# Minibinder variants against a Polaribacter DUF4168 domain-containing protein

The target is a DUF4168 domain-containing protein from Polaribacter.

Target sequence: MKKVVLLVFIVLISLSTYSQKRFETAAKTTVEKMQKVISISEAEAEAIYKVELNSNKKRAEVRKENAGNKTEIQALMKEINQDKFQEIRKIIGKKKFQEWSSFLKEERSKK

Starting binder: SSEEDQLEIMLLDTIQRMDDLEEELRALEGSPNANSPAVRQQIREVRRMLRENEAKLQVLARALDQ

Here is the predicted structure of the unmutated complex.
């Protein structure tokens, strides 16, 4: 009995740690890609990382809380994404934001 | 301009949405029950949404090029 409870607890802790690592890895990947494309400072990169990480967590929560309601999930995702991009634009300014958006538009057109 | 700024944000949102849908599609297609009628219907719906967002992306890209 106690061994089974301990194993379940260890599995639950491991799953929580894995989820946090996924959100952090995704945020780091986005920032690293941006650093290759536009000129951003260490301070700007750290600020963007926090914005990306927070948005990743919010999107995961929306999917969990609204499971089965794709229309509601879609509307909430749009709001989270637009808020994220507004925050990034404030951090790096209009000119760098346009450079980033132009890169992503071009990258997408090659698919 | 404020209109141009909003169009850029909408374009980036559309790209993010397409990236998320492509990730969801890969997960559905790689699942052990990918051939079930329920999962096949989900795949069709995700592909429909991808086509919608591709069309929206084209409209936004043209608007920003003006």
């Amino acid at each position: 009995m106690k061994k089974v409870v301990l194993l379940v607890f260890i599995v639950l802790i491991s799953l929580s740690t894995y989820s946090q690592k996924r959100f952090e890895t995704a945020a780091k990947t986005t920032v690293e890609k941006m650093q290759k494309v536009i000129s951003i400072s260490e301070a700007e990169a750290e600020a963007i990382y926090k914005v990306e990480l927070n948005s990743n967590k919010k999107r995961a929560e929306v999917r969990k809380e609204n499971a089965g309601n794709k229309t509601e999930i879609q509307a909430l995702m749009k709001e989270i994404n637009q808020d994220k991009f507004q925050e990034i634009r404030k951090i790096i300014g209009k000119k760098k934001f346009q450079e980033w958006s132009s890169f992503l538009k071009e990258e997408r057109s090659k698919k | 301009s404020s209109e141009e700024d909003q169009l850029e944000i909408m374009l980036l949102d559309t790209i993010q949405r397409m990236d998320d849908l492509e990730e969801e599609l890969r997960a559905l297609e790689g699942s052990p029950n990918a051939n079930s009628p329920a999962v096949r219907q989900q795949i069709r719906e995700v592909r429909r949404m991808l086509r919608e967002n591709e069309a929206k992306l084209q409209v936004l890209a043209r608007a920003l090029d003006q």

All structures and binding effects described here are predicted by computation, not measured in a laboratory.

## Contacts along both helices

The first variant puts phenylalanine in place of binder Glu8, arginine in place of Glu45, glutamine in place of Leu57 and glutamate in place of Ala61. It would seem that these mutations leave predicted affinity lower. Phe8 still lies against target Phe97, Gln98 and Ser101 but cannot keep the hydrogen bond to Ser101. Arg45 brings positive charge near target Lys70, and Gln57 only grazes target Arg108. Glu61 meets target Lys105, while binder Asp65 loses its salt bridge to that lysine. Any of these changes could contribute.

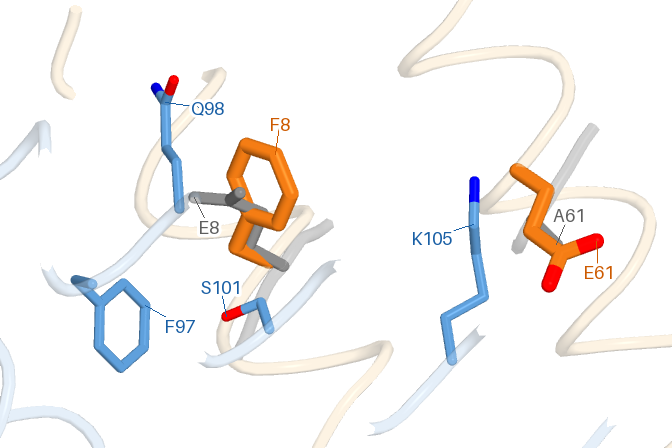
Phe8 and Glu61 near target Phe97, Gln98, Ser101 and Lys105, with old side chains gray, new ones orange and target residues blue. These views use one predicted model apiece and draw its polar contacts as dashes; the description keeps to bonds found in a majority of the models.

With proline in place of both Asp5 and Ile9, glutamate in place of Asp13 and methionine in place of Glu24, the predicted effect on binding is a large reduction. The binder shifts, Asp5's salt bridges to target Arg89 and Lys94 disappear, and Pro9 keeps little of isoleucine's contact around target Phe85. Glu13 also lacks the hydrogen bond to target Asn81. Proline disrupts helices, so it is a plausible cause.

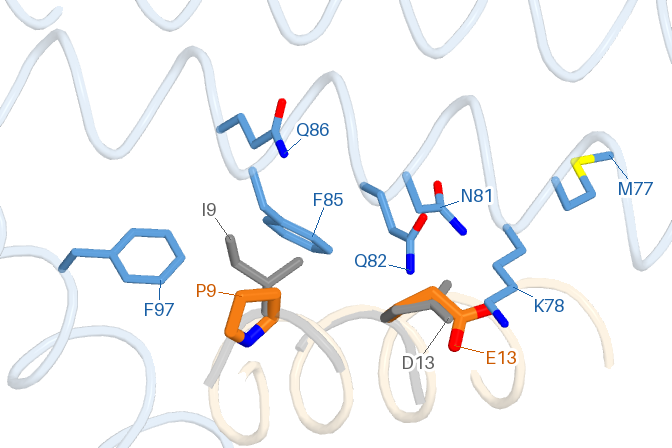
Pro9 and Glu13 with target Asn81, Gln82, Phe85 and Phe97.

## Around target Lys105 and Arg108

The expectation is that aspartate in place of Glu22 leaves binding about unchanged. The shorter acid still forms a salt bridge with target Arg108, which suggests that charge matters more than length here. The starting design remains the best so far.

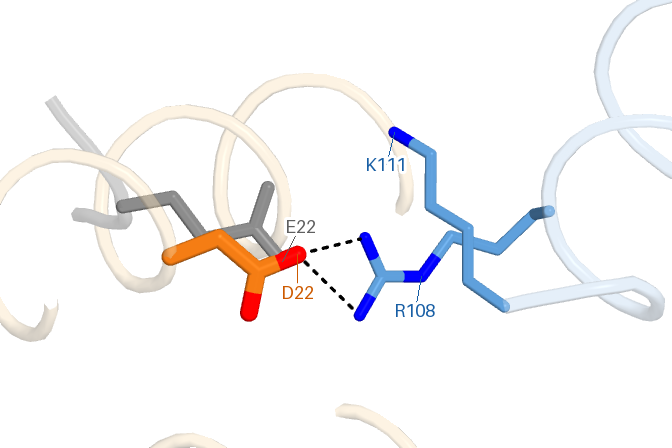
Asp22 with target Arg108 and Lys111.

Under isoleucine in place of Ala61, predicted affinity moves upward. Alanine on the second helix hardly reaches target Lys105, whereas isoleucine rests against it, probably covering the nonpolar part of the lysine side chain. Farther away, binder Arg17 gains contact with target Met77 and Lys78, and binder Leu21 with target Gln74. Ile61 is carried forward in the best design so far.

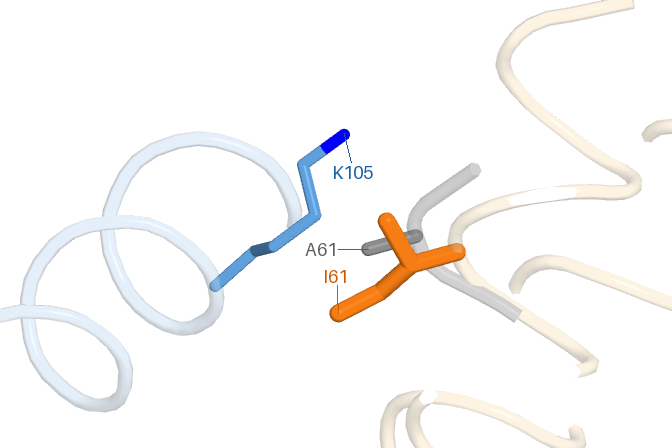
Ile61 with target Lys105.

Next come serine in place of Glu4, phenylalanine in place of Met10, glutamate in place of Asp19 and valine in place of Leu57. The predicted outcome for engagement of the target is a large loss. Asp19 forms a salt bridge with target Arg108, but the longer Glu19 lies near target Glu107, a like charge. Ser4 and Val57 make no lasting contact, while Phe10 meets target Gln82. Replacing attraction with repulsion may explain part of the loss.

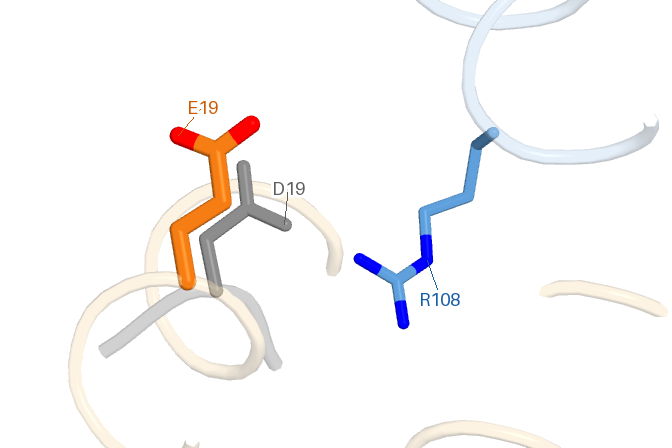
Glu19 with target Arg108.

## The middle of the first helix and its neighbors

With lysine in place of Arg17, the binder is predicted to bind more loosely. Arginine donates a hydrogen bond to target Gln74 and lies along Met77 and Lys78, while lysine only brushes Gln74. Binder Asp20 also loses its salt bridge to target Arg63. Lysine apparently brings the same charge to a basic surface without the compensating contacts.

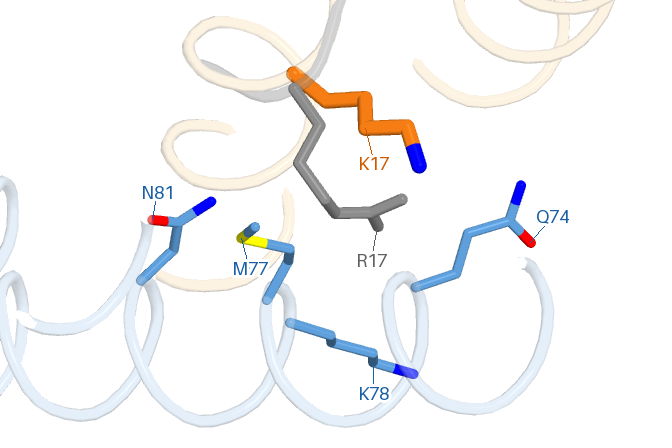
Lys17 with target Gln74, Met77, Lys78 and Asn81.

It would seem that tryptophan in place of Ile61, on the adjoining helix, leaves predicted affinity about where it was. The ring keeps contact with target Lys105 and reaches Ser109, while binder Ile15 trades target Leu104 for Lys105. The site appears to accept extra bulk without rewarding it, and Ile61 stays.

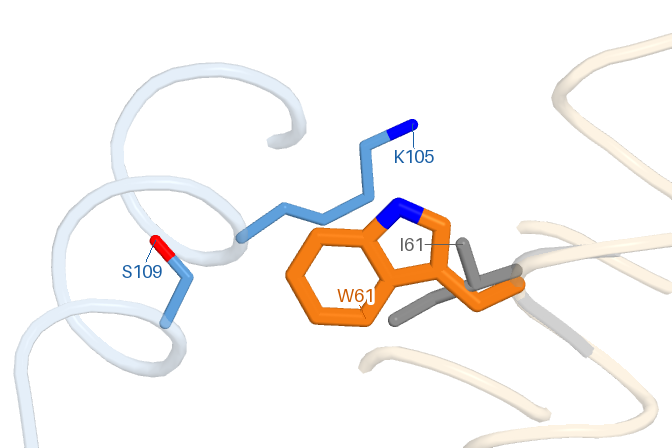
Trp61 with target Lys105 and Ser109.

For phenylalanine in place of Leu11, the computed effect on binding is a large reduction. Leucine rests against target Lys105, and the ring extends to Leu104 as well. However, binder Leu12 loses Leu104, and binder Asp13 and Leu21 lose target Gln82 and Gln74, respectively. The larger side chain probably disturbs the seating of the helix.

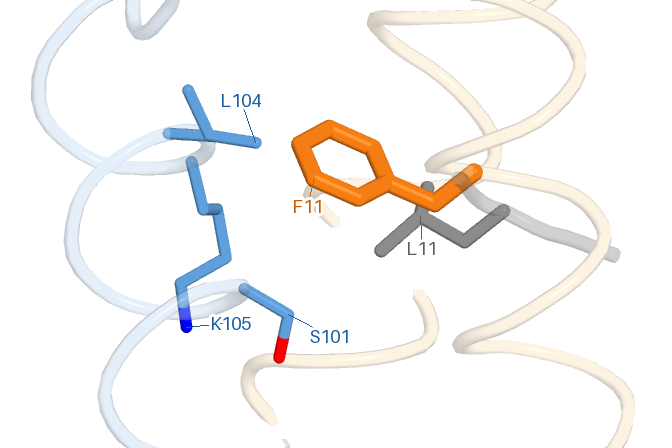
Phe11 with target Ser101, Leu104 and Lys105.

The expectation is that leucine in place of Glu8, alanine in place of both Asp13 and Arg17, and glutamine in place of Arg47 together leave binding about unchanged. Leu8 retains only target Phe97. Ala13 stays against target Asn81 and Gln82 without hydrogen bonds, Ala17 scarcely meets the target, and position 47 remains outside the interface. The contacts do not explain this tolerance, but Arg17 and these hydrogen bonds appear dispensable in this combination. The variant is not retained.

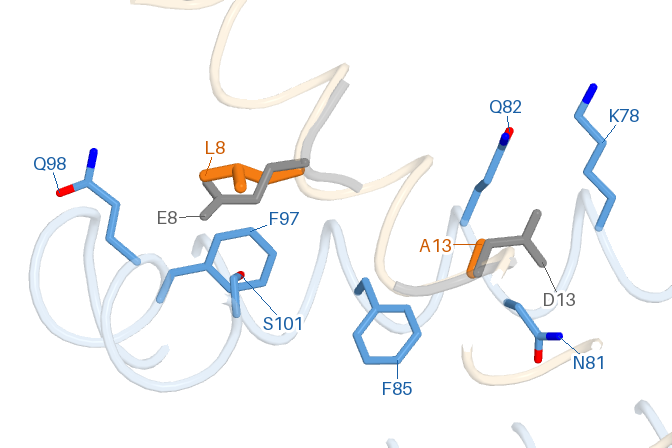
Leu8 and Ala13 with target Asn81, Gln82, Phe97 and Ser101.

Under glutamate in place of Asp20, predicted affinity moves downward. The salt bridge switches from target Arg63 to Arg59, binder Arg17 loses target Met77 and Lys78, and binder Leu21 loses target Gln74. Since a salt bridge survives, the cost may lie in how the longer acid unsettles its neighbors.

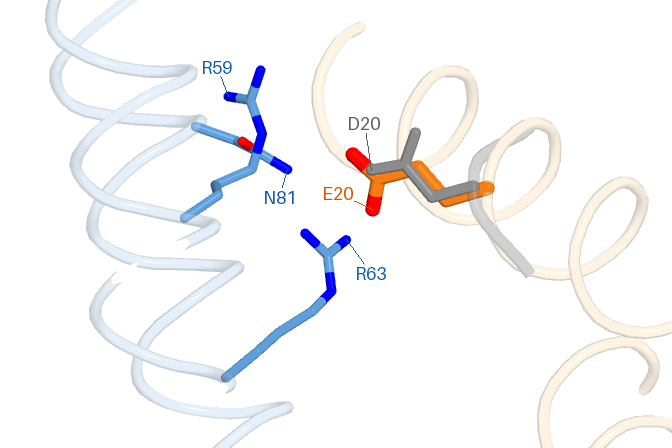
Glu20 with target Arg59, Arg63 and Asn81.

## The face around target Phe85 and Phe97

Another variant has arginine in place of Glu8, isoleucine in place of Leu12, serine in place of Arg17 and leucine in place of Glu22. The modelled outcome for engagement is a large loss. Arg8 adds hydrogen bonds to target Ser102 and the Gln98 backbone, and Ile12 keeps leucine's partners, target Phe85, Phe97, Ser101 and Leu104. However, Leu22 gives up salt bridges to target Arg108 and Lys111, Ser17 makes little contact, and binder Ile9 loses target Gln82, Phe85 and Gln86. The new hydrogen bonds apparently cannot compensate.

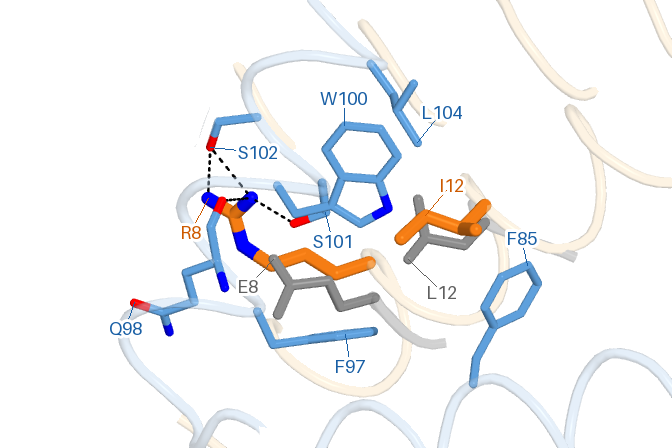
Arg8 and Ile12 with target Phe85, Phe97, Gln98, Ser101, Ser102 and Leu104.

With methionine in place of Leu12, asparagine in place of Asp13, leucine in place of Ile15 and arginine in place of Gln16, the binder is predicted to bind much more loosely. Met12 and Leu15 keep the earlier partners, but Asn13 lacks the hydrogen bonds to target Asn81 and Gln82. Arg16 gives up glutamine's hydrogen bond to target Lys84 and approaches target Arg59. Repulsion there is plausible, though untested on its own.

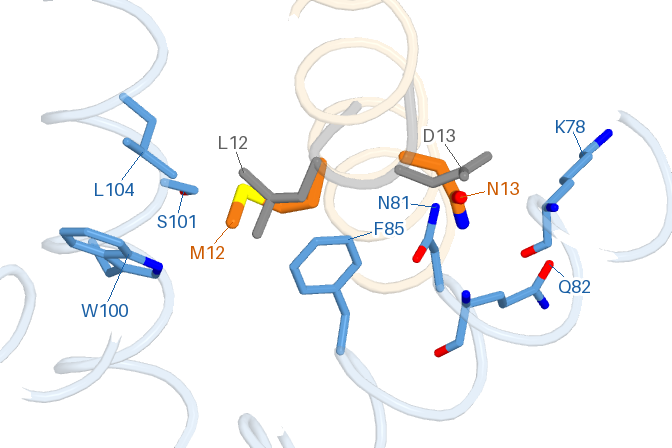
Met12 and Asn13 with target Asn81, Gln82, Phe85 and Leu104.

It would seem that isoleucine in place of Leu11, leucine in place of Asp13, aspartate in place of Leu21 and lysine in place of Glu22 leave predicted affinity far lower. Ile11 keeps target Lys105 and Leu13 reaches target Phe85, but Asp21 and Lys22 make no lasting contact. The binder shifts, and its Asp5 loses the salt bridge to target Arg89. Reversing the charge that paired with target Arg108 and Lys111 is a likely contributor.

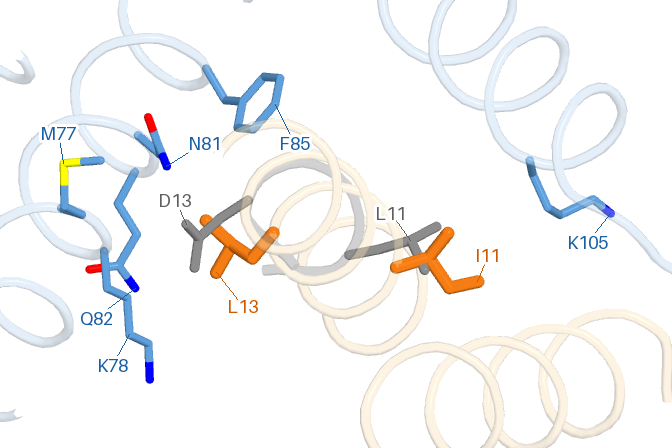
Ile11 and Leu13 with target Asn81, Gln82, Phe85 and Lys105.

For tryptophan in place of Asp5, serine in place of Gln16, glutamine in place of Asp19 and aspartate in place of Ile61, the predicted effect is a large reduction in binding. Trp5 spreads over target Phe85, Gln86, Arg89 and Phe97, and Asp61 forms a salt bridge with target Lys105. These gains seem insufficient to replace Asp5's salt bridges, Gln16's hydrogen bond to target Lys84 and Asp19's pairing with target Arg108.

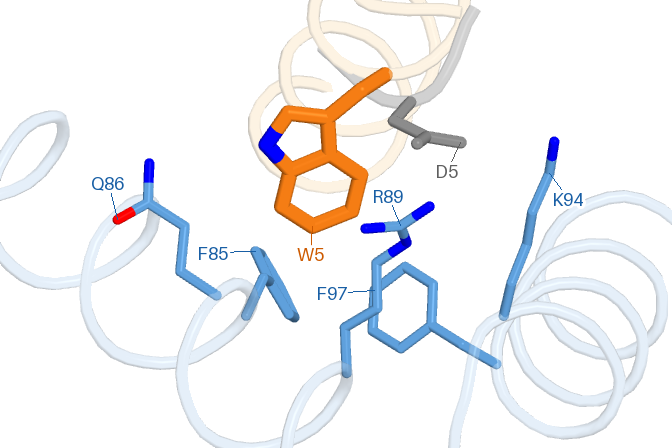
Trp5 with target Phe85, Gln86, Arg89, Lys94 and Phe97.

## Position 8 and the second helix

The expectation is that histidine in place of Glu8, alanine in place of Asp13, phenylalanine in place of Met49 and arginine in place of Leu57 together strengthen binding. His8 preserves glutamate's contacts, including the hydrogen bond to target Ser101, and Ala13 sits against target Asn81 and Gln82. Phe49 lies against target Lys70 and Gln74, while Arg57 meets target Arg108 despite their like charges. Binder Asp20 gains a salt bridge to target Arg59, so that pairing is not harmful in itself. The contacts do not clearly explain the gain, and no mutation can be credited alone. All four enter the best design so far.

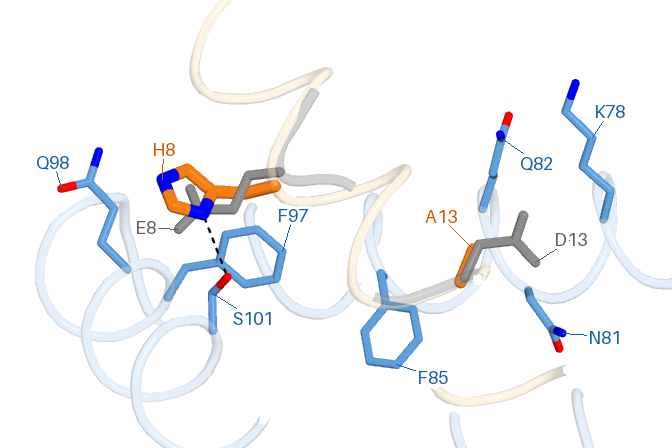
His8 and Ala13 with target Asn81, Gln82, Phe97, Gln98 and Ser101.

Under threonine in place of both His8 and Asn53, aspartate in place of Met18 and tryptophan in place of Arg57, predicted affinity moves downward. Thr8 keeps only target Phe97, Thr53 makes no lasting contact, and Trp57 lies against target Lys105 and Arg108. Asp18 forms salt bridges with target Arg108 and Lys111, but binder Asp19 and Glu22 lose theirs to Arg108. The added acid may simply compete for the same partner.

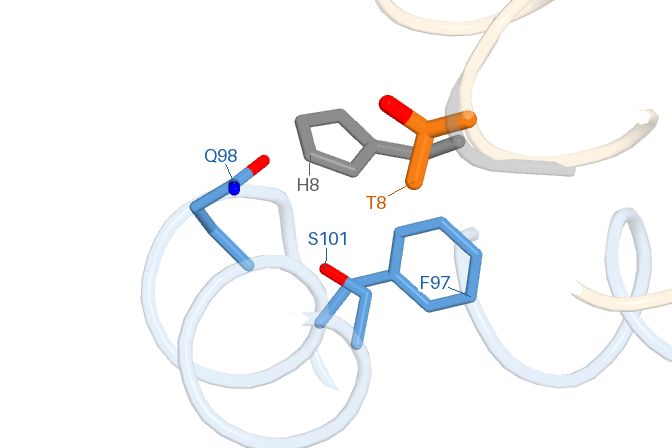
Thr8 with target Phe97, Gln98 and Ser101.

## The final interface

The best design overall carries His8, Ala13, Phe49, Arg57 and Ile61. It is predicted to bind far better than the starting design, and its interface is modelled with confidence.

Final binder: SSEEDQLHIMLLATIQRMDDLEEELRALEGSPNANSPAVRQQIREVRRFLRENEAKRQVLIRALDQ

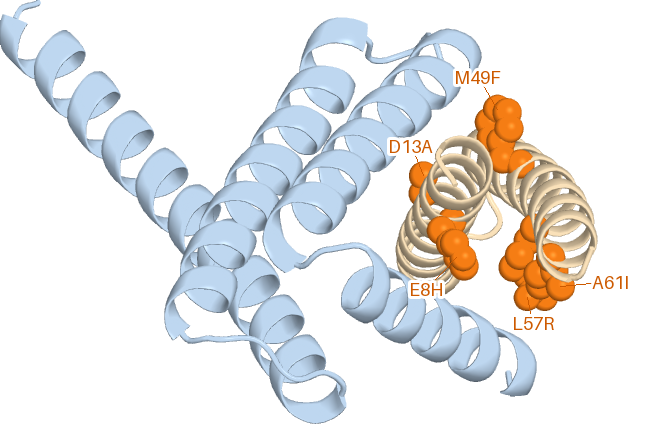
The final complex, with the target pale blue, the binder pale orange and side chains that differ from the start as orange spheres.

The predictions favor a nonpolar stripe on the binder's first helix, with Ile9, Leu12 and Ile15 covering target Phe85, Phe97 and Leu104, and leucine rather than phenylalanine at position 11. Acids flank this stripe: Glu4 and Asp5 face target Lys94 and Arg89, Asp19 and either acid at position 22 face the target's Arg108 region, and Glu24 faces target Lys70. At position 20, aspartate is preferred to glutamate.

Binder His8, Gln16 and Arg17 supply hydrogen bonds to target Ser101, Lys84 and Gln74, respectively, although positions 8 and 17 allow alternatives in combination and position 13 can be alanine. On the second helix, the clearest predicted gain comes from a substantial hydrophobic side chain at position 61 against target Lys105, where isoleucine is enough.

The predictions disfavor extra bulk at position 11 and lysine at position 17. With less certainty, because these changes come in groups, they also argue against proline in the first helix, replacing Gln16, and removing the acids at positions 5, 19 and 22.